# Nanobody mutants against a DUF3892 domain-containing protein

The target, a DUF3892 domain-containing protein: MTNQVTCITKPHPHSPREHITHVGGVNPKGGFWYHTREQVADMIDSGKYSFHVKVGLYEVPVRTYILHGVKYIRTAPDDTTRDNLLSLNQCPVRAAA

The starting nanobody, numbered sequentially rather than by an antibody scheme: QVQLQESGGGLVQAGGSLRLSCAASGRTYSIDAMGWFRQAPGTEREFVAAIWRIVGMTMYADSVKGRFTISIDKAKNTVYLQMNSLKPEDTAVYYCAASDTGNMTPEADYWGQGTQVTVSS

A model of the two together, with the target as the first chain:
């Protein structure tokens, strides 16, 4: 089963995809999860977990990529289209005091 | 390496309240999230509520929003579930769960043995 990403955490509304620090979402068997970007990337690369963004009726897979030695996640194959991750709402976490 | 112990279950009339507690012991410094699931006979275990202790996020199942409140005492490594306006449909065994990775799903890392909550009409 694949995990649906439903929200992201980034510093500002205009932050680029690479500035996403965390993602949160749901599991088909119920419940919620919240992971760092790096954790999700490692989970995907392990081959044991899958993640997607729901766009209308479609499930668009989340894939990993490396930029300057750092792991990131994306749904778009390159930078020519807006990433579906950036269309998600901010996760409902409390702001730092 | 983490043990969870629930308490506070019991029998209550509809409209009443109960407060569940779940104390964590062992290697508790690794715990990122704690929460509650429940299971009625003949049903699958379902998510109730969770709290991510570092970031302060809380999540609730739609069926309990506005009636249940999750909170945490970090010093005691104890999570609480305040259950108000209880309904017969809330009758279930309530399980505490905890996760080192923030995964509050049926694949959570640690589980308690459960405490029975029975709501009579």
């Amino acid at each position: 089963m694949t995990n649906q990403v439903t929200c992201i955490t980034k510093p500002h509304p205009h932050s680029p995809r690479e500035h996403i620090t965390h993602v949160g979402g749901v599991n088909p068997k119920g419940g919620f999860w919240y992971h760092t970007r790096e954790q999700v990337a490692d989970m995907i690369d392990s081959g044991k977990y899958s993640f997607h963004v729901k766009v209308g009726l479609y499930e668009v897979p989340v894939r990993t990529y490396i930029l300057h030695g750092v792991k990131y996640i994306r749904t778009a194959p390159d930078d020519t289209t807006r990433d579906n991750l950036l269309s998600l709402n901010q996760c409902p976490v409390r702001a730092a005091a | 390496q983490v043990q969870l112990q629930e308490s506070g279950g019991g029998l209550v009339q509809a409209g009443g309240s109960l407060r569940l507690s779940c104390a964590a012991s062992g290697r508790t410094y690794s715990i990122d999230a704690m929460g509650w699931f429940r299971q009625a006979p003949g049903t699958e275990r379902e998510f109730v509520a969770a709290i991510w202790r570092i970031v302060g996020m809380t999540m609730y199942a739609d069926s309990v929003k506005g009636r249940f409140t999750i909170s945490i005492d970090k010093a005691k490594n104890t999570v609480y579930l305040q259950m108000n306006s209880l309904k017969p449909e809330d009758t279930a065994v309530y399980y505490c769960a905890a996760s080192d990775t923030g995964n509050m799903t049926p694949e959570a890392d640690y589980w308690g043995q459960g405490t029975q909550v029975t709501v009579s009409s």

All structures and binding effects here are computed, not measured.

## 1. Met59 to Tyr and Asn103 to Arg

The binder's Met59, in CDR2, rests on target Phe32, while Asn103, in CDR3, only grazes Phe32, Trp33 and His35. Carrying both replacements, the predicted complex appears more stable than the starting one, and this mutant becomes the baseline.

Tyr59 stays on Phe32. Arg103 hydrogen-bonds to target Asn3 and His35 and lies against Trp33, His35 and Met43. Its long chain and polar tip plausibly fill a site that Asn could hardly reach, though neither replacement is tested alone.

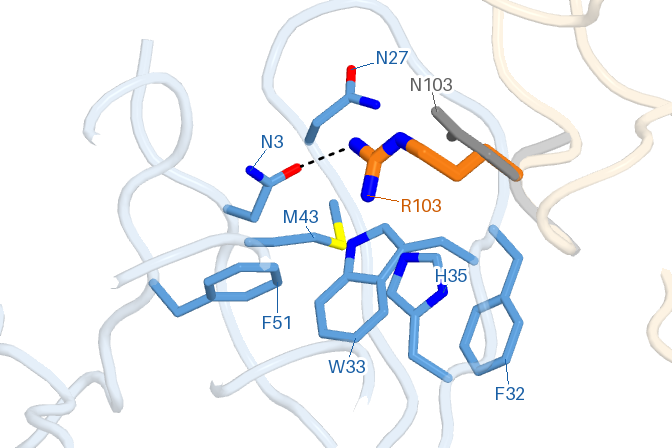
Asn103 to Arg near target Asn3, Trp33, His35 and Met43, with the old side chain gray, the new one orange and target residues blue. Here and below, any dashes link polar atoms that lie close in one sampled model; only those that persist from model to model count as bonds in the text.

## 2. Tyr59 to Phe

Binder Tyr59 sits against target Phe32. What removing its hydroxyl produces is essentially unaltered predicted binding, so Tyr stays. Phe makes the same contact, suggesting that the hydroxyl adds little.

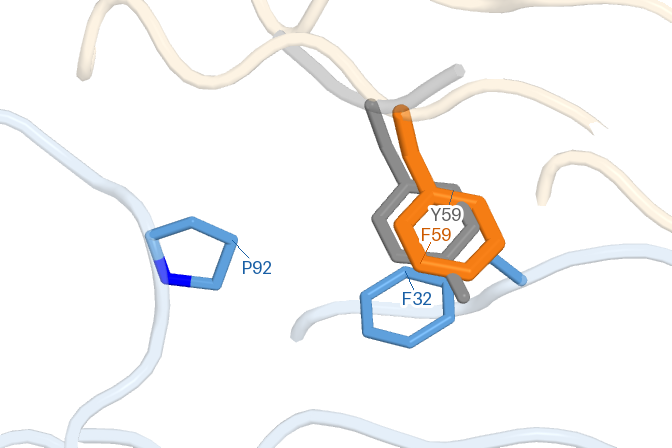
Tyr59 to Phe beside target Phe32 and Pro92.

## 3. Thr101 to Asn

Thr101, in CDR3, hydrogen-bonds through its backbone to target His35 and Gln39. In summary, the prediction is a neutral change, and Thr is kept. Asn preserves these bonds, probably because they don't involve the binder's side chain.

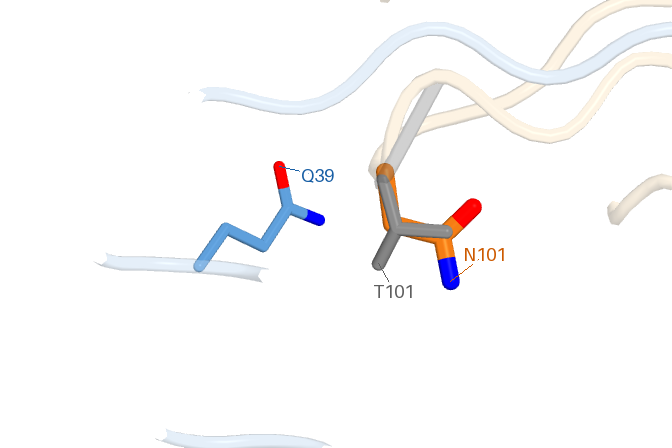
Thr101 to Asn beside target Gln39.

## 4. Thr58 to Met

Thr58, in CDR2, just brushes target Pro92. When you put Met here, predicted affinity holds, and the baseline is unchanged. Met reaches Arg94 in the target's C-terminal loop, but that contact apparently adds little.

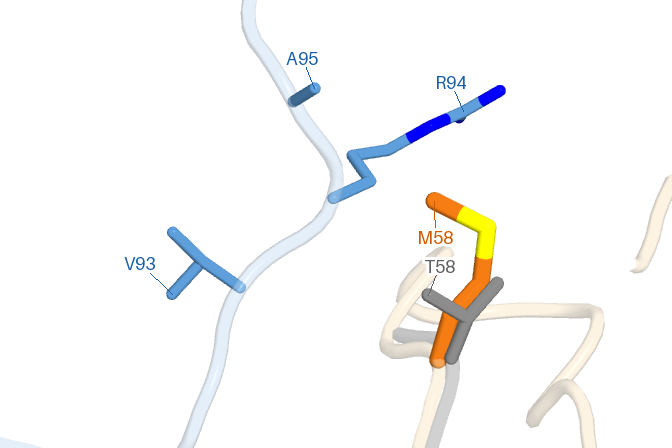
Thr58 to Met near target Val93, Arg94 and Ala95.

## 5. Trp52 to Met and Thr105 to Leu

Trp52, in CDR2, covers the target strand at Phe32, Trp33 and Tyr34. Thr105, in CDR3, nestles against Asn27 and Gly31. Predicted affinity after these replacements is sharply reduced, and both are dropped.

The mutant has no reliable bound structure to inspect. Losing a broad ring on an aromatic surface could hurt, as could forcing Leu into Thr's place, and the effects can't be separated.

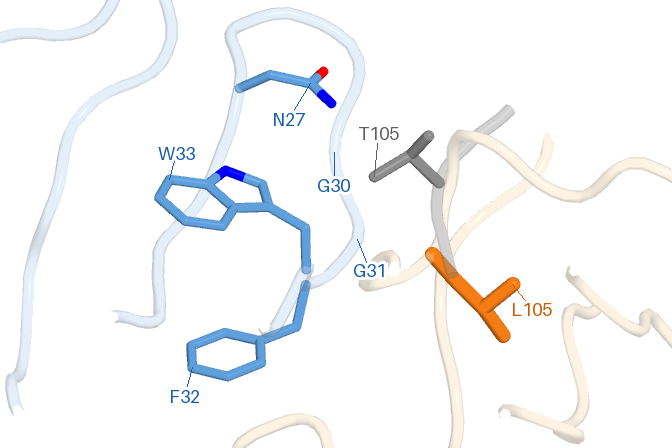
Thr105 to Leu, laid onto the earlier design's pose, near target Asn27 and Gly31.

## 6. Thr58 to Ile

Binder Thr58 has only its glancing contact with target Pro92. The computed effect of Ile on binding is about nil, so Thr remains.

Ile leans on target Arg94, and binder Gly56 gains a backbone hydrogen bond with that residue. As with Met, new contacts need not bring a predicted gain.

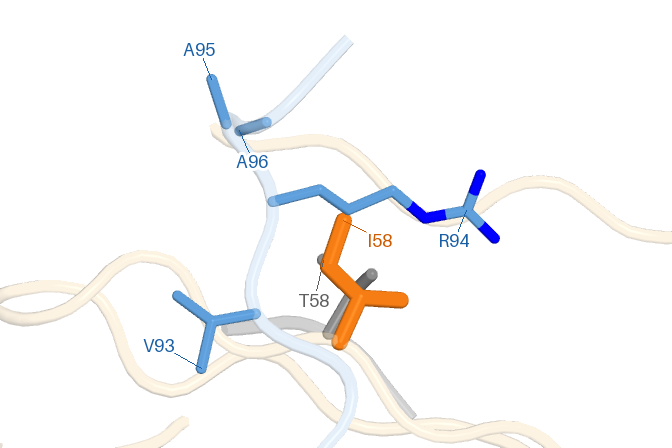
Thr58 to Ile along target Val93 through Ala96.

## 7. Tyr59 to Ile and Arg103 to Leu

Binder Tyr59 touches target Phe32, while Arg103 bonds to Asn3 and His35 and lies on Trp33 and Met43. Carrying this pair, the modelled complex appears far less stable than the baseline, which stands.

No dependable binding mode emerges. Leu cannot make Arg's side-chain hydrogen bonds and Ile lacks Tyr's ring, so either may contribute.

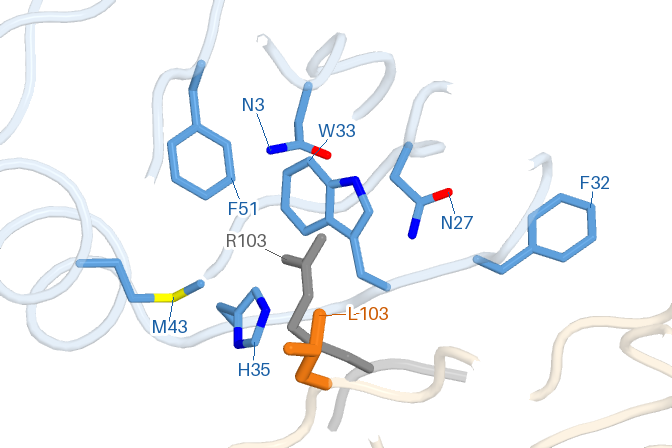
Arg103 to Leu near target Asn3, Trp33 and His35.

## 8. Gly102 to Glu and Arg103 to Leu

Gly102, in CDR3, pairs backbone to backbone with target Tyr34, next to Arg103's bonds with Asn3 and His35. What these replacements produce is much weaker predicted binding, and neither is kept.

The binder's placement becomes uncertain. A side chain at 102 might crowd the backbone pairing, but Leu103 is common to this mutant and the last and could account for both.

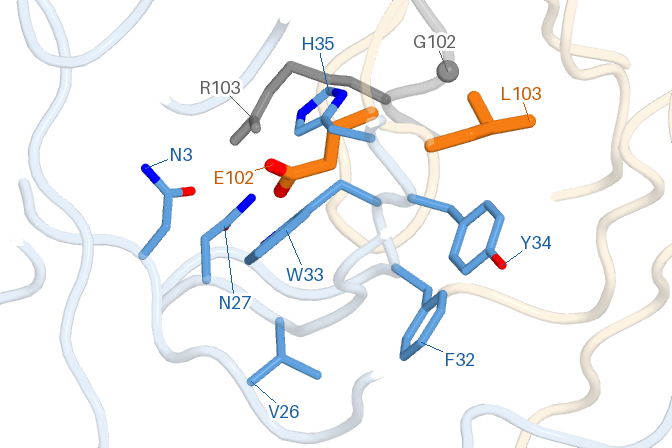
Gly102 to Glu and Arg103 to Leu, laid onto the earlier design's pose, near target Asn3, Trp33, Tyr34 and His35.

## 9. Thr105 to Val

Binder Thr105 fits against target Asn27 and Gly31. The predicted result for Val is a large setback, with no trustworthy pose, so Thr stays.

Val has nearly the same shape, with a methyl in place of the hydroxyl. That suggests the hydroxyl matters, perhaps beside polar Asn27 or in shaping CDR3. It shows no hydrogen bond to the target, however, so the contacts don't explain the size of the loss.

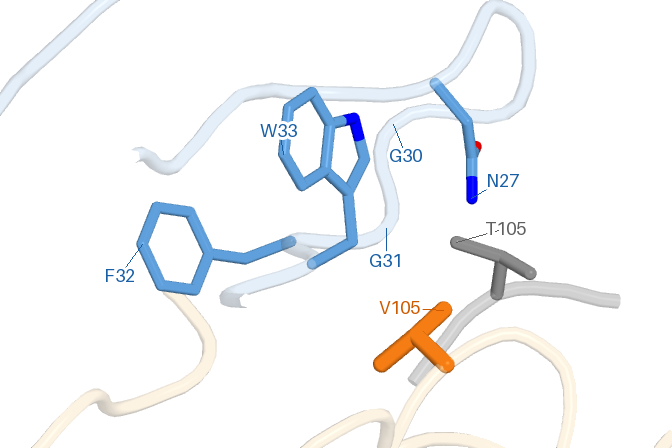
Thr105 to Val near target Asn27, Gly31 and Phe32.

## 10. Val55 to Thr and Arg103 to Ser

Val55, in CDR2, touches target Tyr34, and Arg103 spans Asn3, Trp33, His35 and Met43. When you put in Thr and Ser, predicted affinity falls, and the baseline stands.

Thr55 keeps Tyr34 and adds target His22. Ser103 still bonds to His35 but loses Asn3 and the packing. Its short reach is the likelier cause, although Thr55 may share the blame.

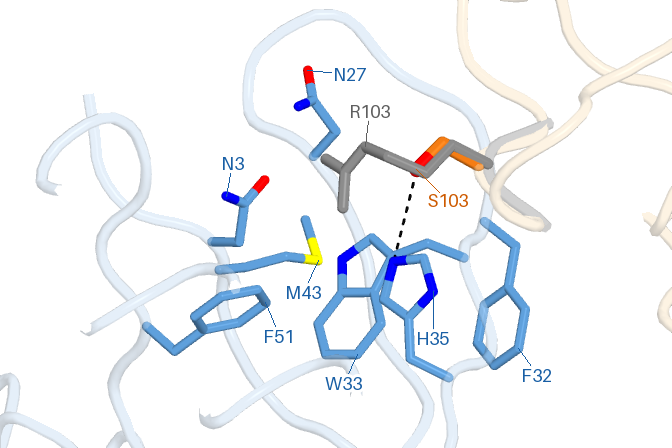
Arg103 to Ser near target Asn3, Trp33, His35 and Met43.

## 11. Tyr59 to Ser and Thr105 to Asp

Binder Tyr59 lies on target Phe32, and Thr105 on Asn27 and Gly31. Predicted affinity after this pair is greatly reduced, and both are discarded.

The complex can't be modelled with confidence. Ser offers Phe32 little surface, and Asp may put a charge in a snug spot. Every replacement of Thr105 so far accompanies a large loss, but only Val is tested alone.

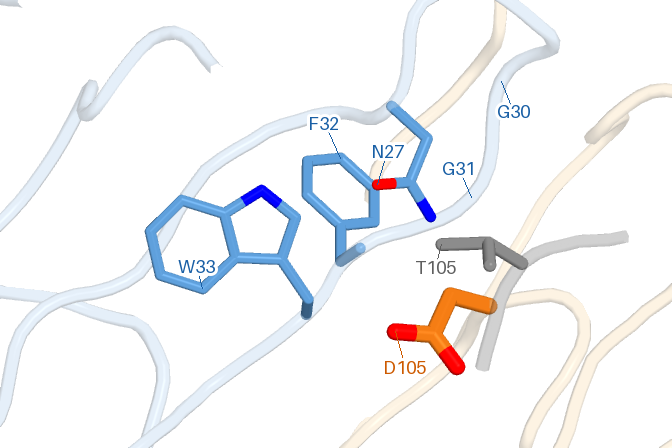
Thr105 to Asp near target Asn27, Gly31 and Phe32.

## 12. Tyr59 to Trp

The ring of binder Tyr59 meets target Phe32. The computed effect of enlarging it to Trp is negligible, and Tyr is retained. Trp keeps Phe32 and also reaches Pro92, so this site seems to accept any of these aromatic side chains about equally.

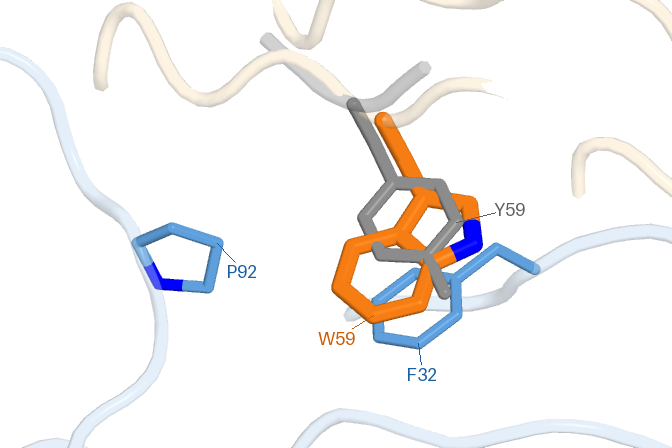
Tyr59 to Trp beside target Phe32 and Pro92.

## 13. Met57 to Ile

Met57, in CDR2, contacts target Phe32, Tyr34 and Pro92. Carrying Ile, the predicted complex appears more stable than the baseline, and this mutant takes its place.

Ile57 keeps Tyr34 and trades the others for Val93 and Arg94. Backbone hydrogen bonds form from binder Gly56 to target Ala96 and from binder Thr58 to target Arg94. Binder Val55 picks up target His22, while Trp52 leaves target Trp33. Beta-branched Ile favors an extended backbone, which may help CDR2 pair with the target's tail like a strand.

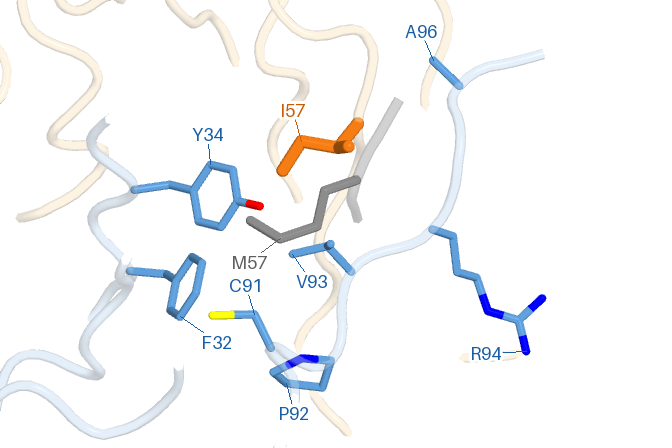
Met57 to Ile among target Phe32, Tyr34, Pro92, Val93 and Arg94.

## 14. Val55 to Tyr

Binder Val55 now touches target His22 and Tyr34. What Tyr produces here is weaker predicted binding, so Val stays. The ring keeps His22 but exchanges Tyr34 for Thr36, and is perhaps too large to tuck in where Val does.

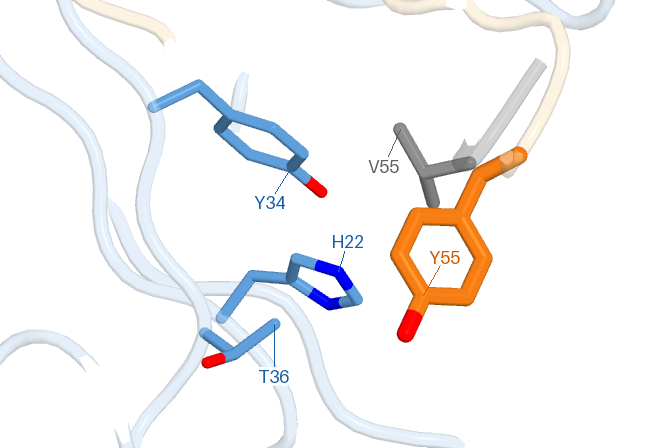
Val55 to Tyr near target His22, Tyr34 and Thr36.

## 15. Arg103 to Tyr

In this baseline, binder Arg103 hydrogen-bonds to target Asn3 and His35 and lies along Trp33 and His35. The prediction for Tyr comes down to a large setback, and Arg is kept.

Tyr bonds to Asn3 and packs against Asn3, Trp33, His35 and Met43, but loses the His35 bond. The binder's Gly102 and Trp52 also lose their hold on target Tyr34, and Thr101 loses its bond to Gln39. The rigid ring probably displaces CDR3, whereas flexible Arg fits without disturbing it.

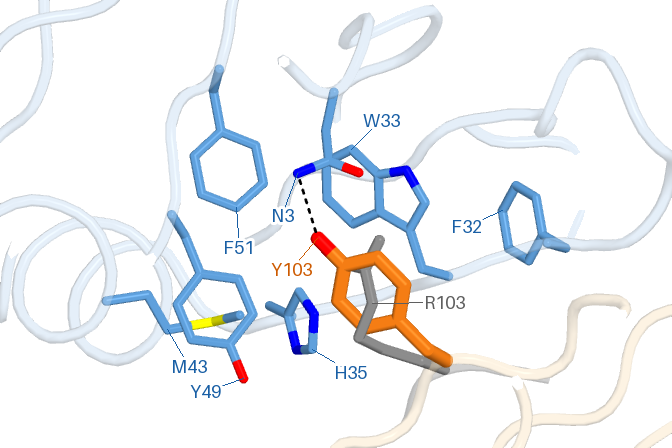
Arg103 to Tyr near target Asn3, Trp33, His35 and Met43.

## 16. Thr101 to Asn, alongside Ile57

Binder Thr101 still makes backbone bonds to target His35 and Gln39. When you put Asn into this baseline, predicted affinity holds, and Thr remains. The bonds survive again, consistent with the backbone doing the work.

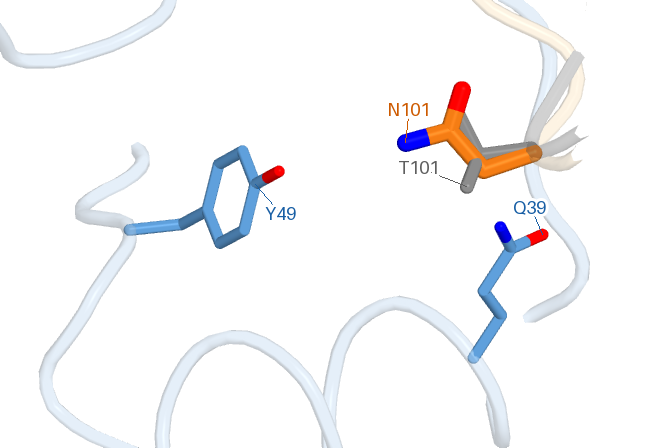
Thr101 to Asn near target Gln39 and Tyr49.

## 17. Ile51 to Leu

Ile51, in CDR2, touches target Ala96. Predicted affinity after replacing it with Leu is about unchanged, so Ile stays. Leu keeps that contact, which suggests either aliphatic shape will do, and binder Tyr59 loses target Val93 at no evident cost.

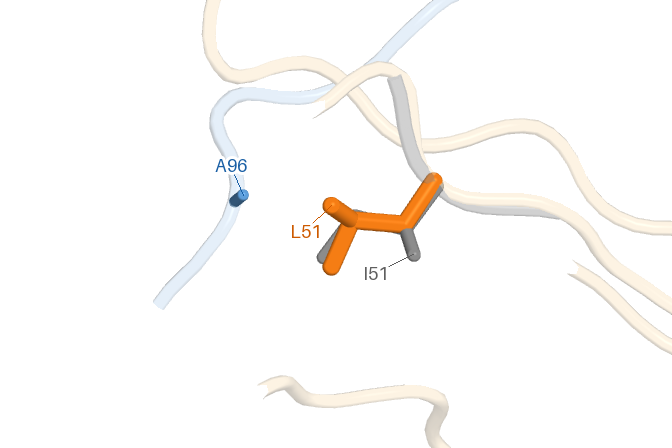
Ile51 to Leu beside target Ala96.

## What this target wants from a binder

The best design is mutant 13, carrying Met57 to Ile, Met59 to Tyr and Asn103 to Arg. It has a confidently modelled interface and is predicted to bind better than the start.

Its sequence: QVQLQESGGGLVQAGGSLRLSCAASGRTYSIDAMGWFRQAPGTEREFVAAIWRIVGITYYADSVKGRFTISIDKAKNTVYLQMNSLKPEDTAVYYCAASDTGRMTPEADYWGQGTQVTVSS

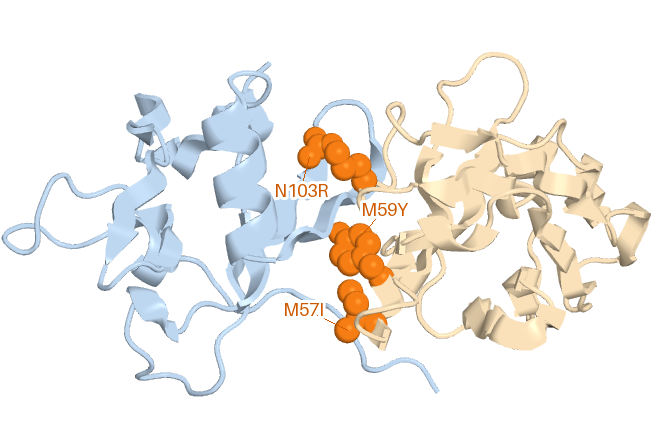
The final complex, with the target pale blue, the binder pale orange and the side chains that differ from the start as orange spheres.

The predictions favor a binder that grips two stretches of target backbone. In CDR3, Gly102 and Met104 pair with target Tyr34 and Phe32, and Thr101 bonds to His35 and Gln39. In CDR2, Gly56 and Thr58 pair with target Ala96 and Arg94.

For the binder's side chains, they favor long, flexible, hydrogen-bonding Arg at 103, small polar Thr at 105, branched hydrophobic Ile at 57 and compact Val at 55. Position 59 accepts Tyr, Phe or Trp against target Phe32, while 51, 58 and 101 tolerate the replacements tried.

They argue most clearly against a ring at 55 or 103 and against Val at 105. Ser or Leu at 103, Ile or Ser at 59, Leu or Asp at 105, Thr at 55 and replacing Trp52 or Gly102 also look risky, though that evidence comes only from double mutants.